Point mutations in a minibinder against a DUF4258 domain-containing protein

The starting design was a 78-residue minibinder that rested two helices against a largely helical face of its target, a DUF4258 domain-containing protein from Hyphomicrobiales. Nothing was measured, and all structures and outcomes described here came from structure prediction.

Target sequence: MENDAPKREARFQGKPDIAKMAEEIRRLASNSENVFWTKHARERMIERGIPVMTAHKVLREGQVYGEIMPGQNENEWKAKMVRNAKGNRDVGVVCVVKREDRLVVLTVEWEDLK

Starting binder sequence: EKKYKYDYYKALLEYLYDMLMKYFYEKFDGKDDEQADIIFQLITNATVKAEDAIEKEDAEDAEDAIAKLLLLLLLLKQ

Modelled complex:
Amino acid sequence: MENDAPKREARFQGKPDIAKMAEEIRRLASNSENVFWTKHARERMIERGIPVMTAHKVLREGQVYGEIMPGQNENEWKAKMVRNAKGNRDVGVVCVVKREDRLVVLTVEWEDLK
Amino acid sequence: EKKYKYDYYKALLEYLYDMLMKYFYEKFDGKDDEQADIIFQLITNATVKAEDAIEKEDAEDAEDAIAKLLLLLLLLKQ
């Protein structure tokens, strides 16, 4: 029944372009109740001294950096948002847009320390 | 005069957040605890809501969110 033709039928053609992904991330982050932090993400923020408001502003006001990748589940998309923070340092936030209006933060990092 | 009120809220918010993170770390560092996830979510939601209310100069919402942060701080200090 289903066609497994390679190359032509990406799974639902659901990969957003960069502008659409950034817009969706910003829309979700406009309500803090949509944003969820993994244990790894919160530990990294504490270790690196990155305040949650700094990370949240990256989600609301940042730009997608690099490629948009599939998440663990079908129709979930992973991207890194980057924004220049205080002290003229870039902060990156790796997040997954889930289907249920959930934005899950996987990690937070100072971009100059990678 | 009203402008200085929100500068005060901003300073208070920064202080509360710093203290909350200090006590959160002391209580939950290294623990894979569902309570830690819940409390962290509560802290972050209230912090973001307080910041948003301050930017909008919405005193009632700012005070409400700050009060929630104060209650969370008291909880963590125990």

On the binder's first helix, Y17 lay against target P51 and V52 and hydrogen-bonded to the V52 backbone, while F24 and Y25 covered target I46. On the second helix, F40, T44, T47 and V48 ran across a surface formed by target W37, R42, M45, V52, M53, S32 and H56. Binder Q41 hydrogen-bonded to the backbone of target V35, and binder D37, K49, E51 and D52 formed salt bridges with target R42, E33, K57 and R60, respectively. Each mutation was made in the binder and compared with the baseline, the best design up to that point.

1. The binder bearing Y17->L was predicted to hold the target less well than the baseline. The tyrosine, on the first helix, had rested on target P51 and V52 and reached the V52 backbone with a hydrogen bond. With leucine the binder adopted a different pose, in which this residue only grazed target R42. A shorter side chain with neither ring nor hydroxyl probably could not anchor the helix in the same place. Y17 was retained.

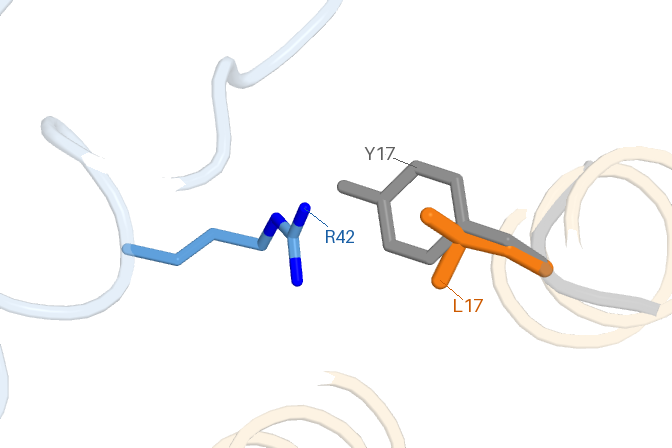
Y17->L near target R42, with the old binder laid onto the new pose; in the close-ups the old side chain is gray, the new one orange and target residues blue. In every panel, a dashed line is a polar contact in that particular model; some don't hold up in repeat predictions, and the text doesn't count them.

2. T47->S was evaluated for its effect on binding, and the prediction was favorable. Threonine at this second-helix position had contacted target V52 and M53, whereas serine touched only M53. Binder Y17 gained contact with M53, although binder K49 no longer packed against target E33 and binder E51 lost its salt bridge to target K57. Removing a methyl group may have let both helices settle more closely around the methionine. This design became the baseline.

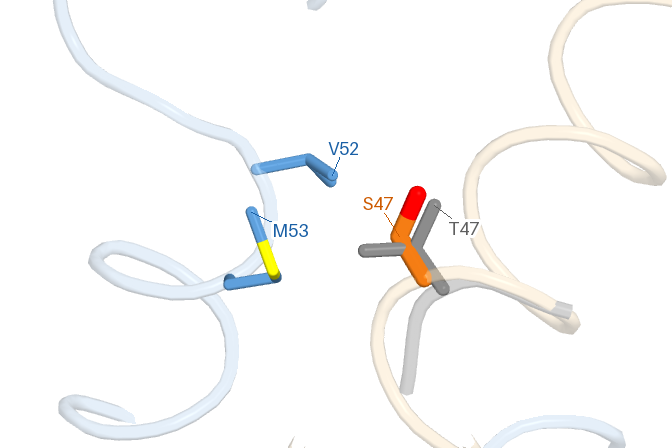
T47->S with target V52 and M53.

3. All told, the Y25->A variant was expected to bind the target more strongly. The first-helix tyrosine had leaned on target I46, which the alanine only brushed. Reduced contact did not itself explain the gain, though the bulky ring may have been an awkward fit beside a residue that binder F24 already covered. The mutation was carried forward.

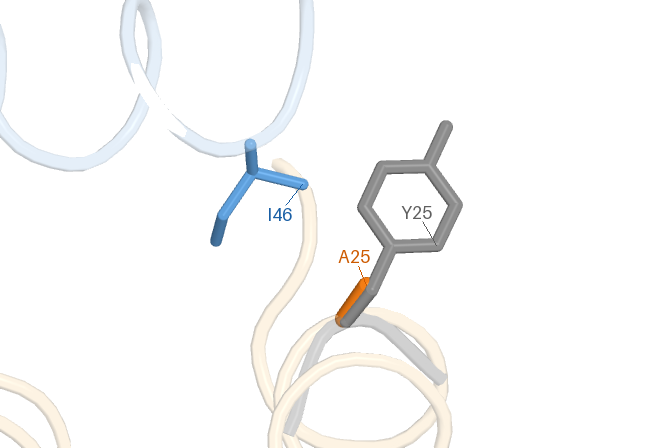
Y25->A with target I46.

4. The model estimated that A46->L diminished binding. Neither alanine nor leucine at this second-helix position made lasting contact with the target, so the contacts offered no explanation. The larger side chain may have disturbed the binder's own packing. A46 was kept.

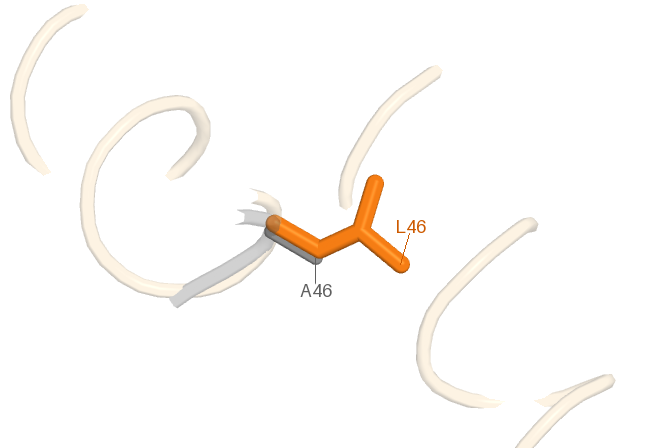
A46->L, with no target residue close enough to be drawn.

5. With V48->T, the binder was predicted to stick to the target far less well than the baseline. Valine, on the second helix, had sat against target S32 and H56. Threonine kept H56 but traded S32 for M53, and binder F40 picked up contact with target V52. The two side chains are nearly the same shape, so the loss probably reflected the cost of putting a hydroxyl where a methyl group had been packed. V48 stayed in place.

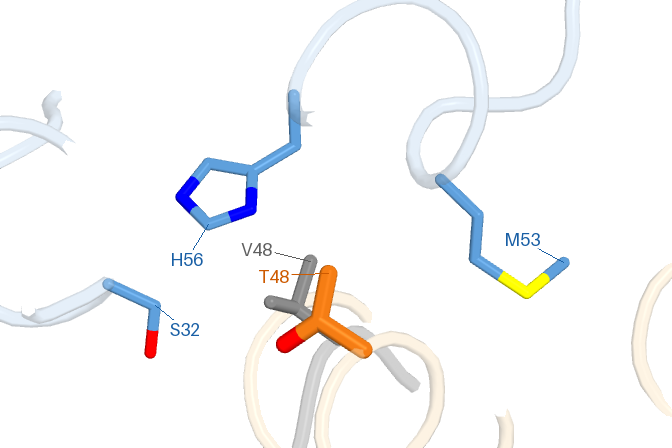
V48->T with target S32, M53 and H56.

6. When D52->Y was assessed for its effect on binding, the computed result was roughly neutral. The second-helix aspartate had formed a salt bridge with target R60, and the tyrosine lay against that arginine instead. Elsewhere, binder F40 gained contact with target V52 and binder M21 lost contact with target I46. Aromatic rings can pack well against arginine, which may have offset the missing charge pair. The baseline was unchanged.

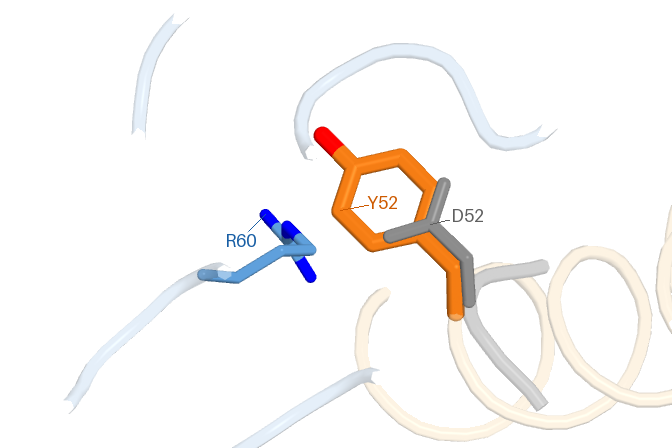
D52->Y with target R60.

7. Overall, the D52->E variant was predicted to bind much as the baseline did. Glutamate preserved the salt bridge to target R60 with a side chain one methylene longer. Together with the tyrosine result, this suggested a tolerant position, perhaps because the long, flexible arginine could adapt to different partners. D52 was retained.

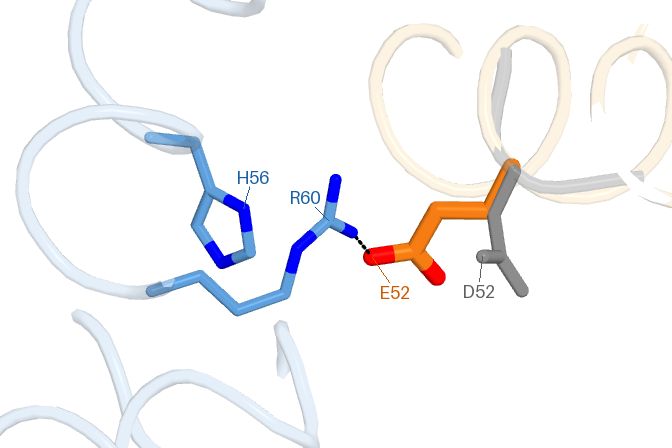
D52->E with target H56 and R60.

8. The model estimated that Y17->F sharply weakened binding. Phenylalanine still rested on target P51 and V52, but the hydrogen bond to the V52 backbone and the contact with target M53 were gone. Because the mutation removed only the hydroxyl, that group appeared to be central to the anchor, consistent with the earlier loss on substituting leucine. A backbone polar group covered by the interface is costly to leave without a partner. The tyrosine was again kept.

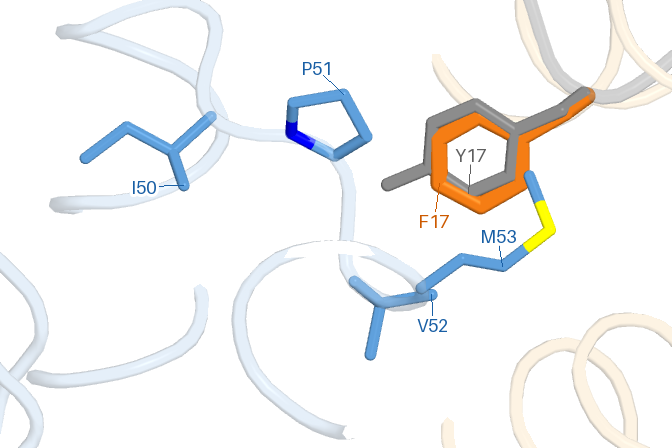
Y17->F with target I50, P51, V52 and M53.

9. The binder carrying E14->Y was predicted to grip the target better than the baseline. Glutamate, about one helical turn before binder Y17, had made no persistent contact with the target. The new tyrosine reached target P51 and M53. Proline and methionine both pack well against aromatic rings, so the gain probably came from extending the nonpolar patch around Y17. This design became the baseline.

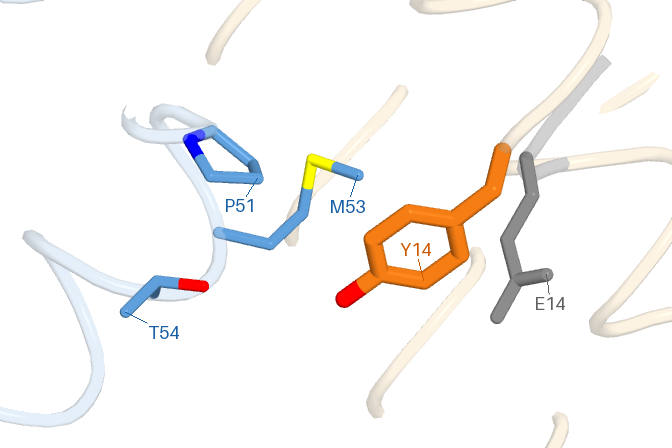
E14->Y with target P51, M53 and T54.

10. Q41->R was examined next, and its predicted effect on binding was about neutral. The second-helix glutamine had hydrogen-bonded to the backbone of target V35. Arginine kept that bond, added a backbone hydrogen bond and a salt bridge with target E33, and lay against target F36. The extra contacts brought no clear benefit, possibly because they were offset by the cost of ordering and desolvating a long, charged side chain. The mutation was not adopted.

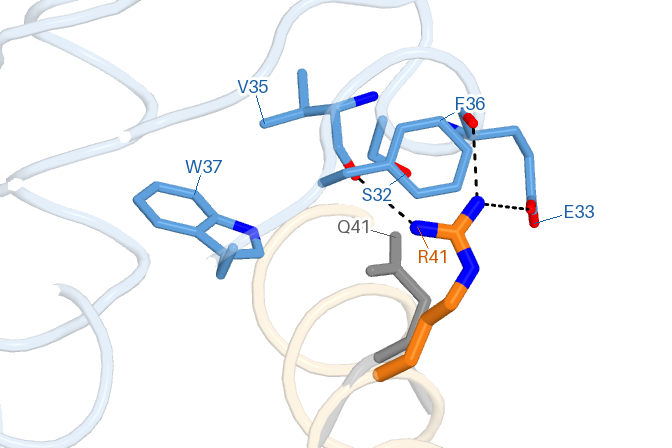
Q41->R with target S32, E33, V35, F36 and W37.

11. On balance, the K31->H variant was expected to bind no differently. In the loop between the binder's interface helices, lysine and histidine alike made only glancing contact with target K39 and R42. The position was probably too peripheral for the removal of its positive charge to matter. K31 remained.

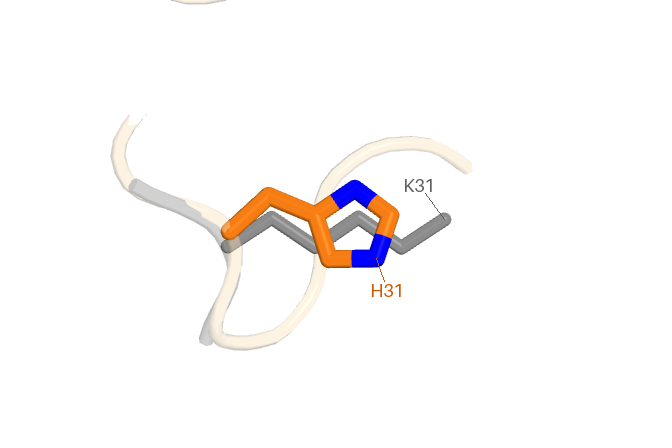
K31->H, with no target residue close enough to be drawn.

12. By the model's estimate, S47->K greatly reduced binding. Serine had fitted against target M53, but with lysine the binder could not be placed on the target with confidence, so no new contacts could be assigned. A long, charged side chain was probably hard to accommodate at a nonpolar site where serine had already outperformed the slightly larger threonine. S47 was kept.

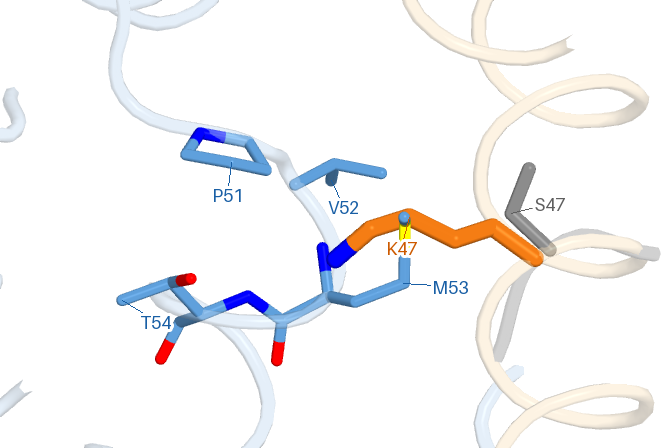
S47->K with target P51, V52, M53 and T54, the variant laid onto the earlier design's pose.

13. The binder bearing D37->A was predicted to attach to the target better than the baseline. The aspartate, early in the second helix, had formed a salt bridge with target R42, which alanine scarcely reached. The salt bridge between binder K49 and target E33 also disappeared. These losses did not account for the improvement, but alanine favors helix formation more than aspartate does and may have steadied the segment leading to binder F40. The mutation was carried forward.

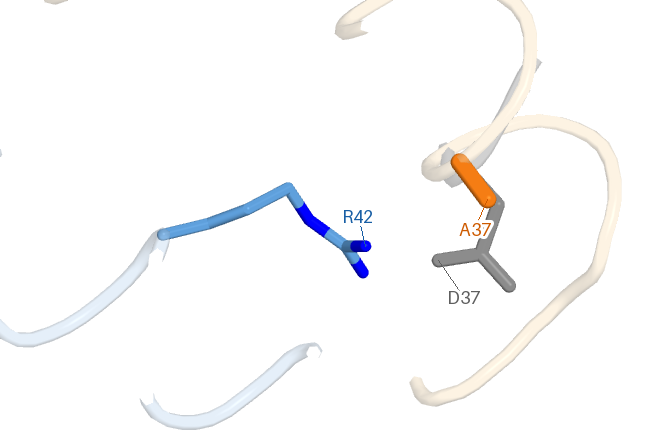
D37->A with target R42.

14. S47->K was evaluated again, now alongside A37, and the prediction was strongly unfavorable. As before, serine's contact with target M53 gave way to a complex with no reliable binding position. The repeat supported the inference that this site lacked room for a long, charged residue. The baseline stood.

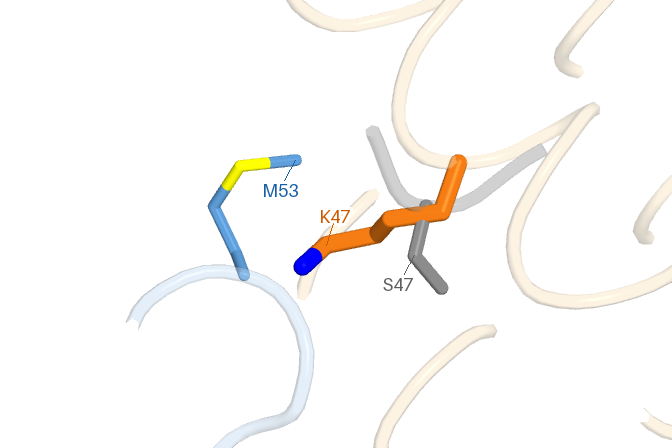
S47->K with target M53.

15. All told, the T44->A variant was computed to bind about as strongly as the baseline. Threonine, midway along the second helix, had touched target W37 and V52, and alanine retained only V52. Binder K49 regained its salt bridge to target E33, while binder Q41 lost a hydrogen bond to the backbone of target S32. Either these changes balanced out or the W37 contact contributed little. T44 was retained.

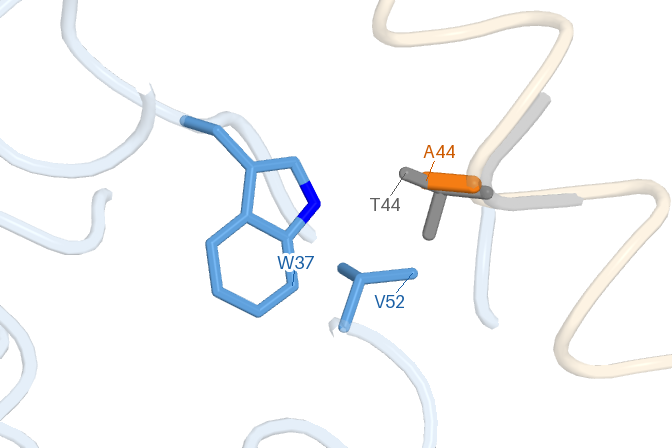
T44->A with target W37 and V52.

16. The model estimated that F40->D severely diminished binding. The second-helix phenylalanine had nestled among target W37, M45, V52 and R42, and with aspartate no dependable arrangement of the complex emerged. A short, charged side chain presumably could neither fill this largely hydrophobic site nor tolerate burial there, even with an arginine nearby. F40 was kept.

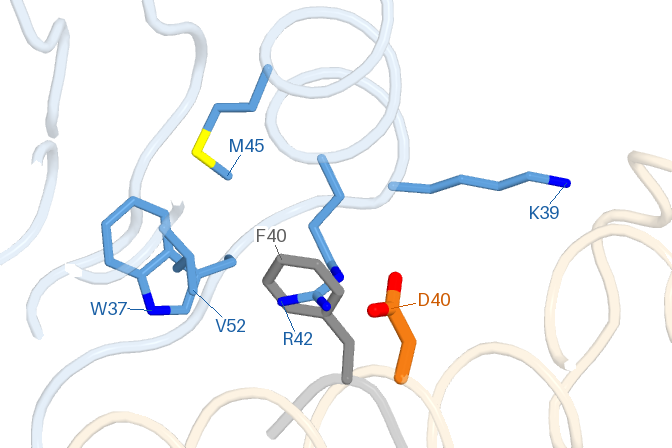
F40->D with target W37, K39, R42, M45 and V52.

The best design overall combined T47->S, Y25->A, E14->Y and D37->A. It was predicted to bind far better than the starting design, and its interface was modelled with confidence. In this complex, binder L13, Y14, Y17, S47 and E51 surrounded target M53, and binder M21, F24 and A25 lay against target I46. Binder N45 hydrogen-bonded to target S32, and binder E55 paired with target K57.

Final binder sequence: EKKYKYDYYKALLYYLYDMLMKYFAEKFDGKDDEQAAIIFQLITNASVKAEDAIEKEDAEDAEDAIAKLLLLLLLLKQ

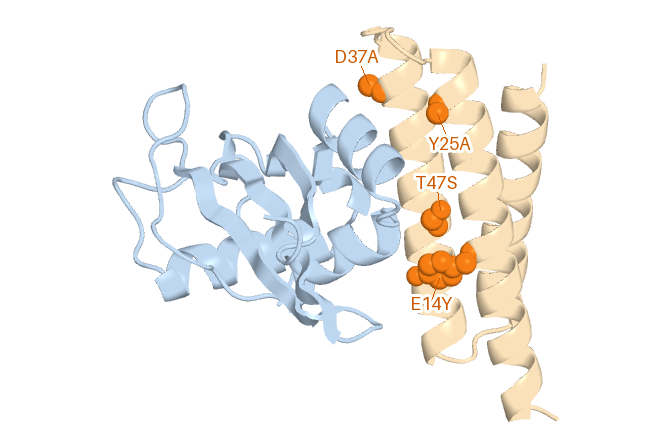
The whole final complex, with the target pale blue, the binder pale orange and side chains that differ from the start shown as orange spheres.

Taken together, the predictions favored a binder built around the target's nonpolar surface from W37 and M45 to P51, V52 and M53. The interface was carried by a tyrosine at binder position 17, whose hydroxyl could reach the target V52 backbone, a large hydrophobic ring at 40, and a nonpolar valine at 48 against target S32 and H56. A further tyrosine at 14 was favored over glutamate, as were small residues at 25, 37 and 47. Binder positions 31, 41, 44 and 52 tolerated the substitutions tried, and individual salt bridges appeared dispensable. The changes to avoid, according to the predictions, were loss of the hydroxyl at 17, an acid at 40, a polar group at 48, a long charged side chain at 47 and, less severely, added bulk at 46.